The target is the GMP phosphodiesterase delta subunit domain-containing protein from Bilateria, shown here as a sequence that may be one domain of it. The binder is a nanobody, a single antibody domain that grips mainly through three variable loops, the CDRs.

Target sequence: MFARGSKMLGFQALGSIDTMETSNRCVRYNFSPNFLHLKTVGATVEFSVGSNPINEFRMIERHYFKNRLLKSFDFNFGFVIPDSVNTVEHIYELPRLTNKEIMEMVKNPYETRSDSFYFVDGELIMHNKALYAYNG

Starting binder sequence: QVQLVESGGGLVRTGGSLRLSCAASGSISSIYFLKWYRQAPGLQREWIATIASFGGPYYASSVEGRFTGSRENEETVYLYLNNLEPEDTAVYYCEVYDVDTEENYWGQGTQVTVSS

Backbone model:
């Protein structure tokens, strides 16, 4: 699972987009089953800031298989200098999954999903969704 | 559909306190974030608090330390307004973002007036 960024665009290319459904802020990813055995994954996010400083830029991302919460990630980027372009790296420590759980996720494409919530000074400003398959 | 109703506004002297409530009808199990805004006459609507199921709460610097929000149950969120000042006079709104429908729902507002 990856957000867009200069160093991590290759991870988005490892999967294929299975269908092109145009819904606001929703993307489908397909990775190899080996992705689920990784311990950590990095994602790079690039963003720009206008003339007002941001005292706290934060992202919370929650991952589910069907309706069960697998893990919640909380990335606090902190203060962001005004009039800047920034690149930050999200380090995801993947949940420990049993072999049974991995097999079920592989067998049930796009039933693994995530919600990403972005906050500027505590105000929710953006919500992104993703669906995941692991049979690539 | 979620419908929101704010209540608890009123007239209070400087230094006083009020408790606002936002009551939701319908299911809110997919609603993780309830936000409070206020709008004084002639000004833009100002975000003041986010009451979250996970993460926060978060407060704007203008109210931090004086206002406290809490989610009391699946249908009701409170905002406690303490040490009120005339500058806090505004209509206070709650807003909910539903992650499943990707829609925002707003209450109709409750008036808070702080006299000298």
């Amino acid at each position: 699972m990856f957000a867009r960024g200069s160093k991590m665009l290759g991870f988005q290319a490892l999967g294929s987009i299975d269908t092109m459904e145009t819904s606001n802020r929703c993307v489908r990813y397909n990775f190899s089953p080996n992705f689920l055995h990784l311990k950590t994954v990095g994602a790079t996010v690039e963003f720009s800031v206008g003339s007002n400083p941001i005292n706290e830029f934060r992202m919370i991302e929650r991952h589910y298989f069907k309706n069960r919460l697998l893990k919640s990630f909380d990335f606090n980027f902190g203060f962001v200098i005004p009039d800047s372009v920034n690149t930050v790296e999200h380090i995801y420590e993947l949940p420990r999954l049993t072999n049974k759980e991995i097999m079920e996720m592989v067998k049930n494409p796009y039933e693994t999903r995530s919600d990403s919530f972005y906050f500027v000074d505590g105000e929710l400003i953006m919500h992104n969704k993703a669906l995941y398959a692991y049979n690539g | 559909q979620v419908q929101l109703v704010e209540s608890g506004g009123g007239l209070v002297r400087t230094g006083g306190s009020l408790r606002l409530s936002c009551a939701a009808s319908g299911s809110i199990s997919s609603i993780y974030f309830l936000k409070w805004y206020r709008q004084a006459p002639g000004l833009q609507r100002e975000w003041i608090a986010t009451i979250a199921s996970f993460g926060g709460p978060y407060y704007a610097s203008s109210v931090e330390g004086r206002f406290t929000g809490s989610r009391e149950n699946e249908e009701t969120v409170y905002l406690y307004l303490n040490n009120l000042e005339p500058e806090d006079t505004a209509v206070y709104y709650c807003e909910v973002y539903d992650v499943d429908t990707e829609e925002n729902y707003w209450g109709q507002g409750t008036q808070v007036t702080v006299s000298s």

Residues are numbered sequentially along each chain, not by an antibody scheme. Every structure here is computed, and any effect on binding is a model's prediction, not a measurement.

In the starting model, the nanobody sits on a strand-rich face of the target. The middle of the site is greasy, with target Phe117 and Phe119 exposed, and charged or polar residues surround it: Arg58, Arg62, Tyr64, Glu123, His127 and Lys129. From CDR1, binder Phe33 packs on both target phenylalanines, while binder Tyr32 packs on Phe117 and hydrogen-bonds to Tyr64. From CDR2, binder Phe54 packs on target Ile60, Arg62 and Phe117, and binder Tyr58 lies over Arg58, Phe119 and Gly122. From CDR3, binder Tyr97 meets His127, Val99 packs on Phe117 and His127, and Glu102 forms a salt bridge with Lys129. The framework adds binder Trp47, against target residues 121 to 123, and Tyr37, which hydrogen-bonds to Glu123.

Each candidate below changes the incumbent, the best design so far.

## Candidate 1: tyrosine 58 to glutamine

Binder Tyr58, in CDR2, hydrogen-bonds to target Arg58 and packs on Arg58, Phe119 and Gly122. The replacement trades its aromatic ring for a shorter, flexible amide.

The candidate ranks level with the incumbent, which stays in place. Gln58 hydrogen-bonds to target Glu56 and Arg58 but packs only on Arg58. A likely reading is that the extra polar contact offsets the lost packing on Phe119 and Gly122.

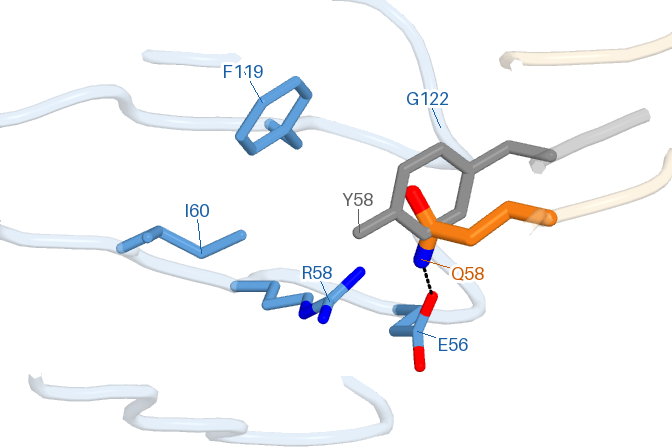
Close-up of tyrosine 58 to glutamine, with the old side chain gray, the new one orange and target residues Glu56, Arg58, Ile60, Phe119 and Gly122 blue. Only one of the repeated predictions is pictured each time, with dashes for its possible hydrogen bonds; some don't hold up in repeat predictions, and the text doesn't count them.

## Candidate 2: tyrosine 97 to tryptophan

Binder Tyr97, in CDR3, both packs on target His127 and hydrogen-bonds to it. Tryptophan keeps an aromatic side chain but is bulkier and has no hydroxyl.

This candidate is expected to be a much weaker binder, and the incumbent stands. The model finds no dependable arrangement for it, so its contacts cannot be read. The larger ring system may not fit the space that tyrosine fills, though the prediction does not show this directly.

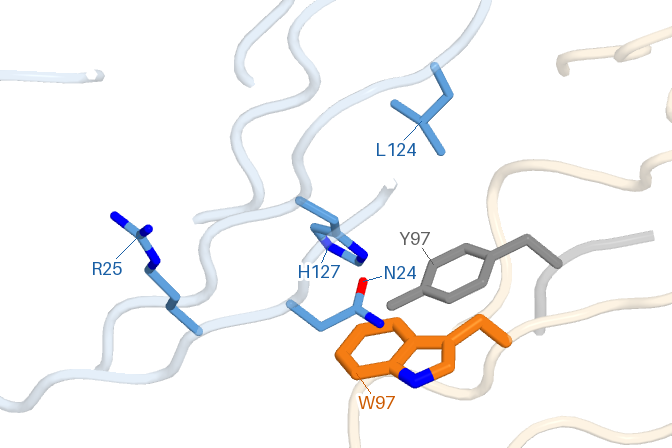
Close-up of tyrosine 97 to tryptophan, with target residues Asn24, Arg25, Leu124 and His127.

## Candidate 3: tyrosine 58 to phenylalanine

The incumbent still has Tyr58 in CDR2, hydrogen-bonded to target Arg58 and packed on Arg58, Phe119 and Gly122. This replacement removes only the hydroxyl and leaves the ring.

Computed binding goes up, and the candidate becomes the new incumbent. Phe58 packs on the same three target residues. The side chain's hydrogen bond to Arg58 is gone, but the backbone of binder Gly55 now makes one to that arginine. Probably the less polar ring suits a position that works mostly by packing.

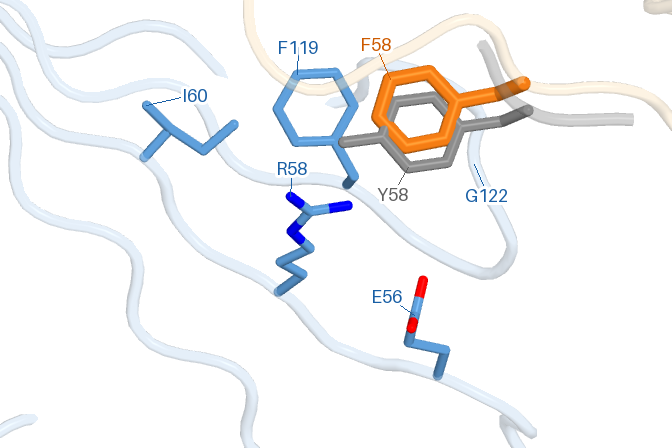
Close-up of tyrosine 58 to phenylalanine, with target residues Glu56, Arg58, Ile60, Phe119 and Gly122.

## Candidate 4: phenylalanine 54 to tyrosine

Binder Phe54, in CDR2, packs on target Ile60, Arg62 and Phe117. The replacement is the reverse of the previous one in kind: the ring stays and a hydroxyl is added.

The model rates this candidate far less likely to bind, so the incumbent is kept. No trustworthy placement emerges from which to read new contacts. The added polar group is probably unwelcome where the ring rests against greasy Ile60 and Phe117.

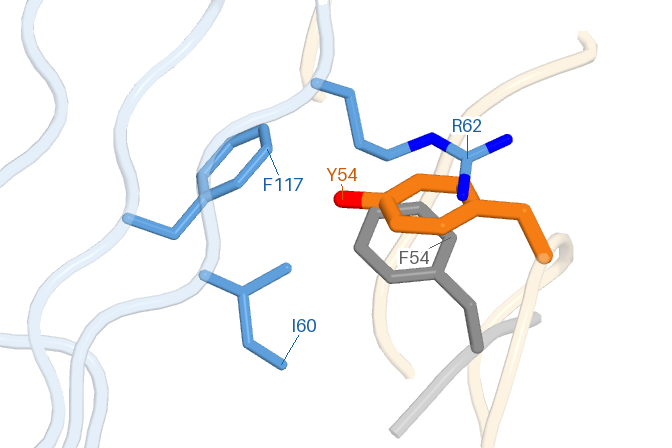
Close-up of phenylalanine 54 to tyrosine, with target residues Ile60, Arg62 and Phe117.

## Candidate 5: isoleucine 31 to glutamine, valine 99 to isoleucine, glutamate 102 to methionine

Three replacements arrive together. Binder Ile31, in CDR1, has no steady contact with the target. Val99, in CDR3, packs on target Phe117 and His127, and its backbone hydrogen-bonds to Lys129. Glu102, also in CDR3, packs on Asn24 and Lys129 and forms a salt bridge with Lys129.

The candidate ranks far higher and becomes the incumbent. Gln31 hydrogen-bonds to target Tyr64. Ile99 packs on Asp115 and Phe117 and keeps its backbone bond to Lys129. Met102 gives up the salt bridge but packs on Asn24, Arg25, His127 and Lys129. Elsewhere, binder Lys35 now packs on target Leu124, while Tyr37 loses its hydrogen bond to Glu123 and Phe58 no longer packs on Arg58. Broader nonpolar packing in CDR3 may contribute, but the three effects cannot be separated.

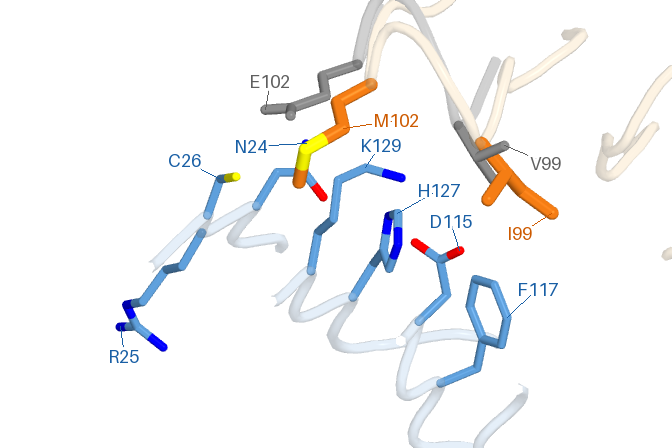
Close-up of valine 99 to isoleucine and glutamate 102 to methionine, with target residues Asn24, Arg25, Cys26, Asp115, Phe117, His127 and Lys129.

## Candidate 6: proline 57 to threonine

Binder Pro57 lies in CDR2, beside Phe58, but makes no steady contact with the target itself. Threonine replaces its rigid ring with a small polar side chain.

By the model, this candidate is more likely to bind, and it takes over as incumbent. Yet Thr57 has no steady target contact either, and the only listed change is a loss, that of binder Lys35's packing on Leu124. The contacts do not explain the gain.

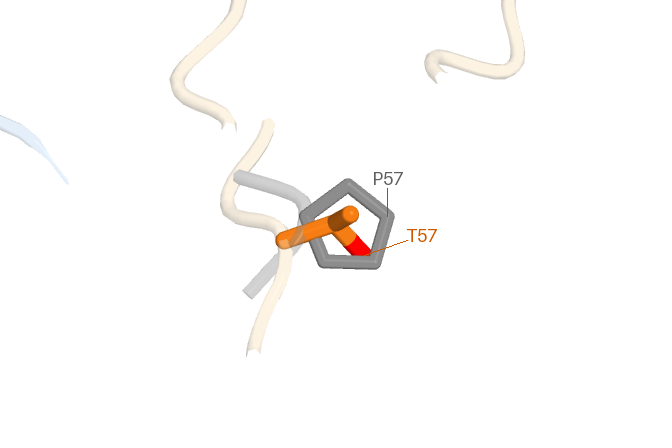
Close-up of proline 57 to threonine, where no target residue is close enough to be drawn.

## Candidate 7: phenylalanine 33 to arginine

Binder Phe33, in CDR1, packs on target Phe117, Phe119 and Leu124, the greasy heart of the site. Arginine is long enough to reach them but carries a positive charge.

Predicted binding drops sharply, and the incumbent remains. The model offers no reliable pose, so arginine's contacts are unknown. A charged group is a poor match for three nonpolar neighbors, which probably accounts for much of the loss.

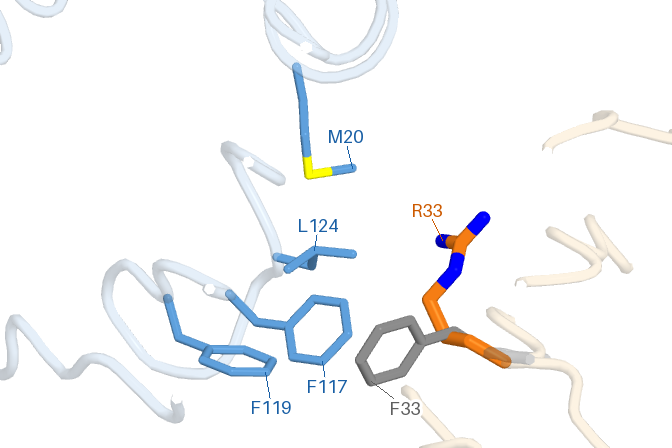
Close-up of phenylalanine 33 to arginine, laid onto the incumbent's pose, with target residues Met20, Phe117, Phe119 and Leu124.

## Candidate 8: phenylalanine 33 to valine, phenylalanine 58 to tyrosine, asparagine 104 to glycine

Binder Phe33 again starts out packed on target Phe117, Phe119 and Leu124. Phe58, in CDR2, packs on Phe119 and Gly122, and Asn104, in CDR3, has no steady target contact. The set shortens the first, restores a hydroxyl to the second and strips the third of its side chain.

The combination ranks much lower, leaving the incumbent unchanged. With no pose to rely on, none of the three can be assigned new contacts. Valine's smaller, ringless side chain would cover less of the greasy patch, but the blame cannot be divided.

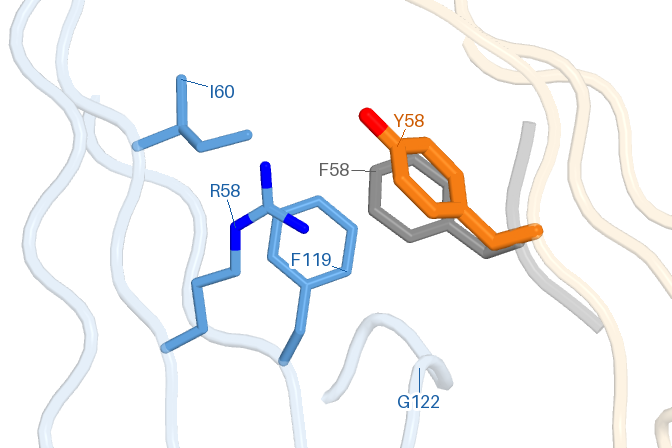
Close-up of phenylalanine 58 to tyrosine, laid onto the incumbent's pose, with target residues Arg58, Ile60, Phe119 and Gly122.

## Candidate 9: tyrosine 97 to lysine

In the current incumbent, binder Tyr97 packs on target Asn24 and His127 and hydrogen-bonds to both. Lysine replaces the ring with a flexible, positively charged chain.

This is expected to be a far weaker binder, and the incumbent holds. Once more the predicted complex is too uncertain for its contacts to be read. Lysine lacks the flat aromatic surface that tyrosine lays on these residues, a plausible cause of the loss.

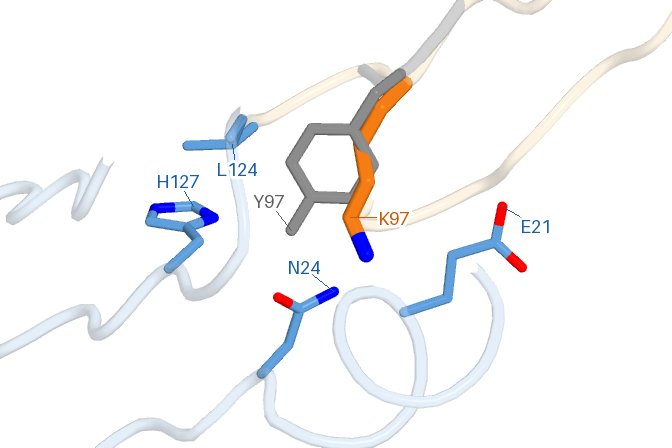
Close-up of tyrosine 97 to lysine, laid onto the incumbent's pose, with target residues Glu21, Asn24, Leu124 and His127.

## Candidate 10: aspartate 100 to asparagine

Binder Asp100, in CDR3, forms a salt bridge with target Arg113. Asparagine is nearly the same size but has no charge, so the bridge cannot form.

Computed binding is essentially unchanged, and the incumbent is retained. Asn100 makes only slight contact with target Arg113 and Lys129. The salt bridge therefore seems to add little net benefit in the model, perhaps because charged groups must give up water to pair.

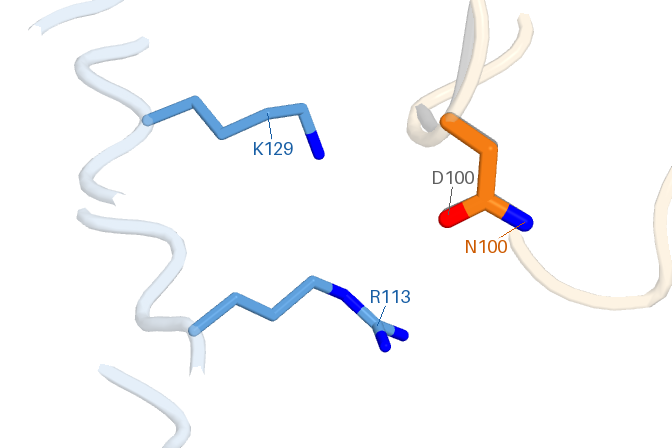
Close-up of aspartate 100 to asparagine, with target residues Arg113 and Lys129.

## Candidate 11: glutamate 95 to arginine

Binder Glu95 is assigned to CDR3 but has no steady contact with the target. The replacement reverses its charge and lengthens the side chain.

The candidate ranks lower, so the incumbent stays. Arg95 makes no steady target contact either, and binder Lys35 regains its packing on target Leu124. Nothing in these contacts accounts for the decline.

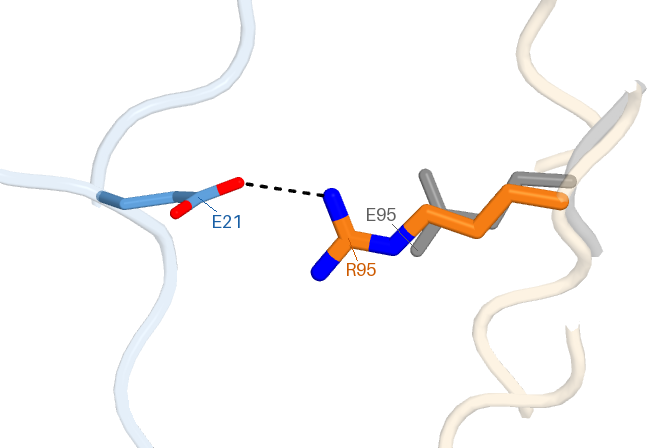
Close-up of glutamate 95 to arginine, with target residue Glu21.

## Candidate 12: phenylalanine 54 to serine

Binder Phe54 now packs on target Arg62 and Phe117. Serine is small and polar, and takes away the whole ring.

By the model, this candidate is much less likely to bind; the incumbent is kept. Ser54 has no steady target contact, and the binder shifts on the surface. Ile99 loses its packing on Asp115, and Asp100 its salt bridge with Arg113. Serine is probably too small to replace the ring's packing, which seems to help hold the binder in place.

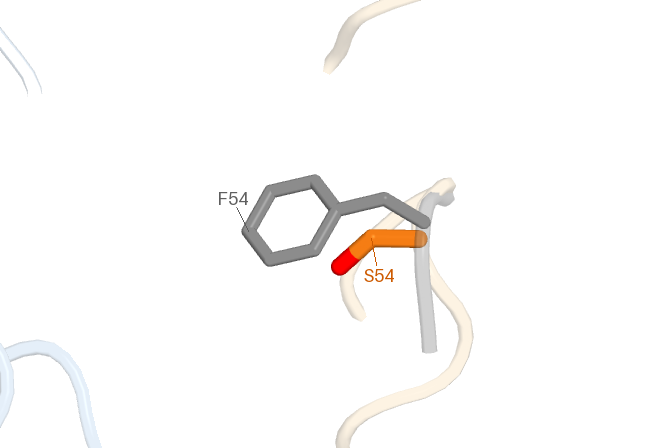
Close-up of phenylalanine 54 to serine, with the old binder laid onto the new pose and no target residue close enough to be drawn.

## Candidate 13: phenylalanine 54 to methionine, isoleucine 99 to aspartate, asparagine 104 to threonine

Binder Phe54 packs on target Arg62 and Phe117. Ile99 packs on Asp115 and Phe117, with its backbone hydrogen-bonded to Lys129. Asn104 has no steady target contact. The set swaps a ring for a flexible chain, a greasy residue for an acidic one, and one polar residue for another.

Predicted binding falls a long way, and the incumbent survives. The model gives no firm pose for any of the three. An acidic side chain near target Asp115 and Phe117 looks unfavorable, but this set does not isolate it.

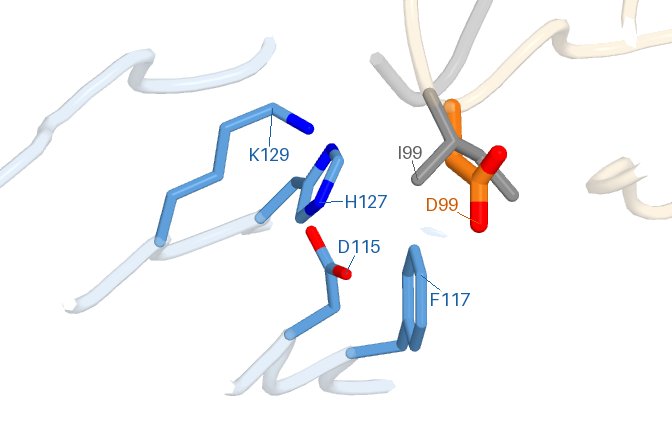
Close-up of isoleucine 99 to aspartate, with target residues Asp115, Phe117, His127 and Lys129.

## Candidate 14: phenylalanine 58 to tyrosine, isoleucine 99 to phenylalanine, methionine 102 to phenylalanine

Binder Phe58 packs on target Phe119 and Gly122. Ile99 packs on Asp115 and Phe117 and bonds through its backbone to Lys129. Met102 packs on Asn24, Arg25, His127 and Lys129. All three positions end up aromatic.

The candidate is expected to be a weaker binder, and the incumbent is not displaced. Tyr58 keeps both contacts, and Phe99 keeps its own while adding His127. Binder Asp100 gains a salt bridge with Lys129. Phe102, however, packs only on His127 and Lys129. That lost coverage of Asn24 and Arg25 may matter, though the three changes are not separated.

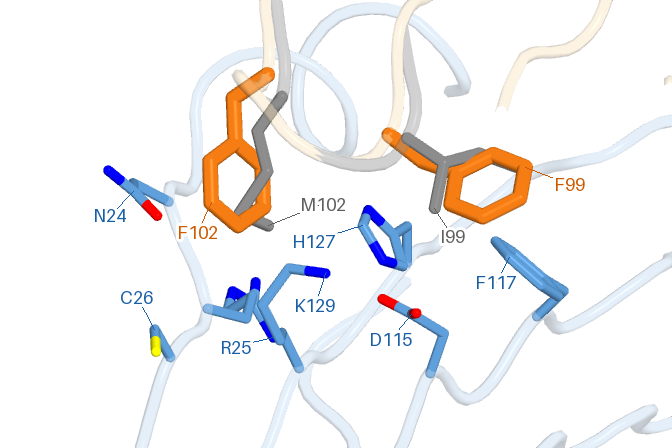
Close-up of methionine 102 to phenylalanine and isoleucine 99 to phenylalanine, with target residues Asn24, Arg25, Cys26, Asp115, Phe117, His127 and Lys129.

## Candidate 15: phenylalanine 54 to asparagine, isoleucine 99 to leucine, aspartate 100 to isoleucine

Binder Phe54 packs on target Arg62 and Phe117, Ile99 packs on Asp115 and Phe117 with its backbone bonded to Lys129, and Asp100 pairs with Arg113. The replacements put a small polar group at 54, a differently branched side chain at 99 and a greasy one at 100.

This set ranks far lower, and the incumbent remains. No new contacts can be read with any confidence. Losing the ring at 54 is a likely contributor, since asparagine is small and polar, but the other two changes may share the cost.

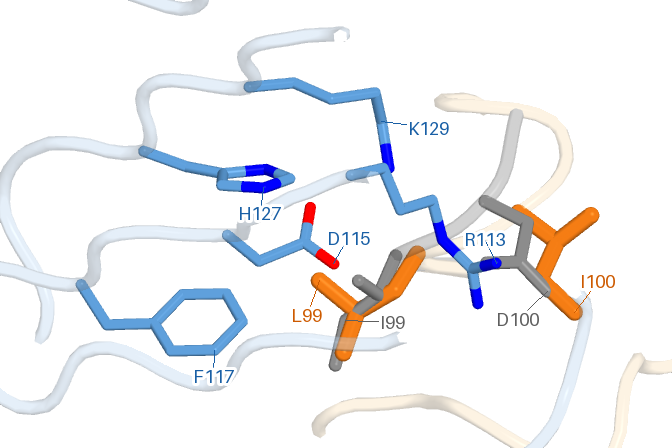
Close-up of isoleucine 99 to leucine and aspartate 100 to isoleucine, laid onto the incumbent's pose, with target residues Arg113, Asp115, Phe117, His127 and Lys129.

## Candidate 16: phenylalanine 33 to tyrosine

Binder Phe33 packs on target Phe117, Phe119 and Leu124. Tyrosine keeps the ring and adds one hydroxyl.

Computed binding goes down steeply, and the incumbent stands. The binder is placed differently: Tyr33 now packs on target Pro33 and His37 and hydrogen-bonds to His37. The hydroxyl probably sits poorly among the nonpolar residues of the original site.

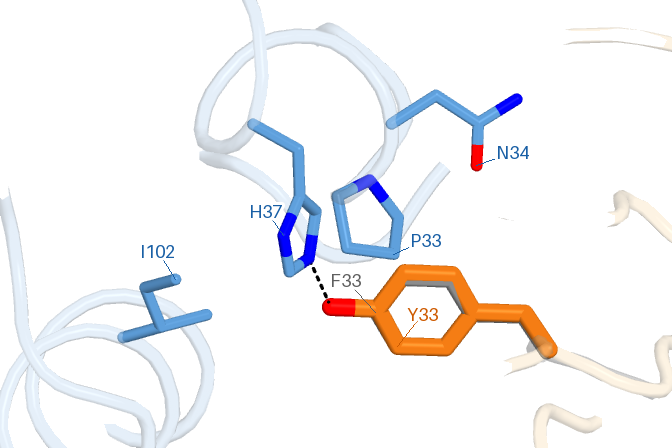
Close-up of phenylalanine 33 to tyrosine, with the old binder laid onto the new pose and target residues Pro33, Asn34, His37 and Ile102.

## The final design

The overall best is the incumbent set by candidate 6. It differs from the start by glutamine 31, threonine 57, phenylalanine 58, isoleucine 99 and methionine 102, and is predicted to bind far better.

Final binder sequence: QVQLVESGGGLVRTGGSLRLSCAASGSISSQYFLKWYRQAPGLQREWIATIASFGGTFYASSVEGRFTGSRENEETVYLYLNNLEPEDTAVYYCEVYDIDTMENYWGQGTQVTVSS

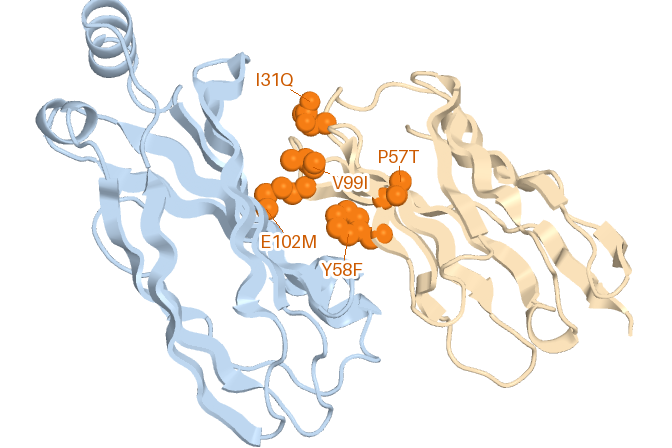
The whole final complex, with the target pale blue, the binder pale orange and the side chains that differ from the start shown as orange spheres.

## What this target wants from a binder

The predictions favor a greasy, aromatic center. Binder positions 33 and 54 both call for phenylalanine, against target Phe117 and its neighbors. Every replacement tried at either one ranks far lower, and tyrosine alone is enough to cause that, so polar or charged groups are best avoided there. Position 58 also prefers phenylalanine; tyrosine and glutamine rank level with each other, below it.

At position 97, tyrosine should stay, facing target Asn24 and His127: neither a bulkier ring nor a charged chain replaces it. Around it, isoleucine 99, methionine 102 and glutamine 31 belong to a strongly favored set, but their separate shares are unknown. The alternatives at 99 and 102 were tried only in combinations, so the case against them is weaker.

Charge pairing seems less important. The best design lacks the original salt bridge to target Lys129, and aspartate 100 can become asparagine at no predicted cost. Finally, residues without target contacts still matter: threonine 57 helps and arginine 95 hurts, for reasons the contacts do not reveal.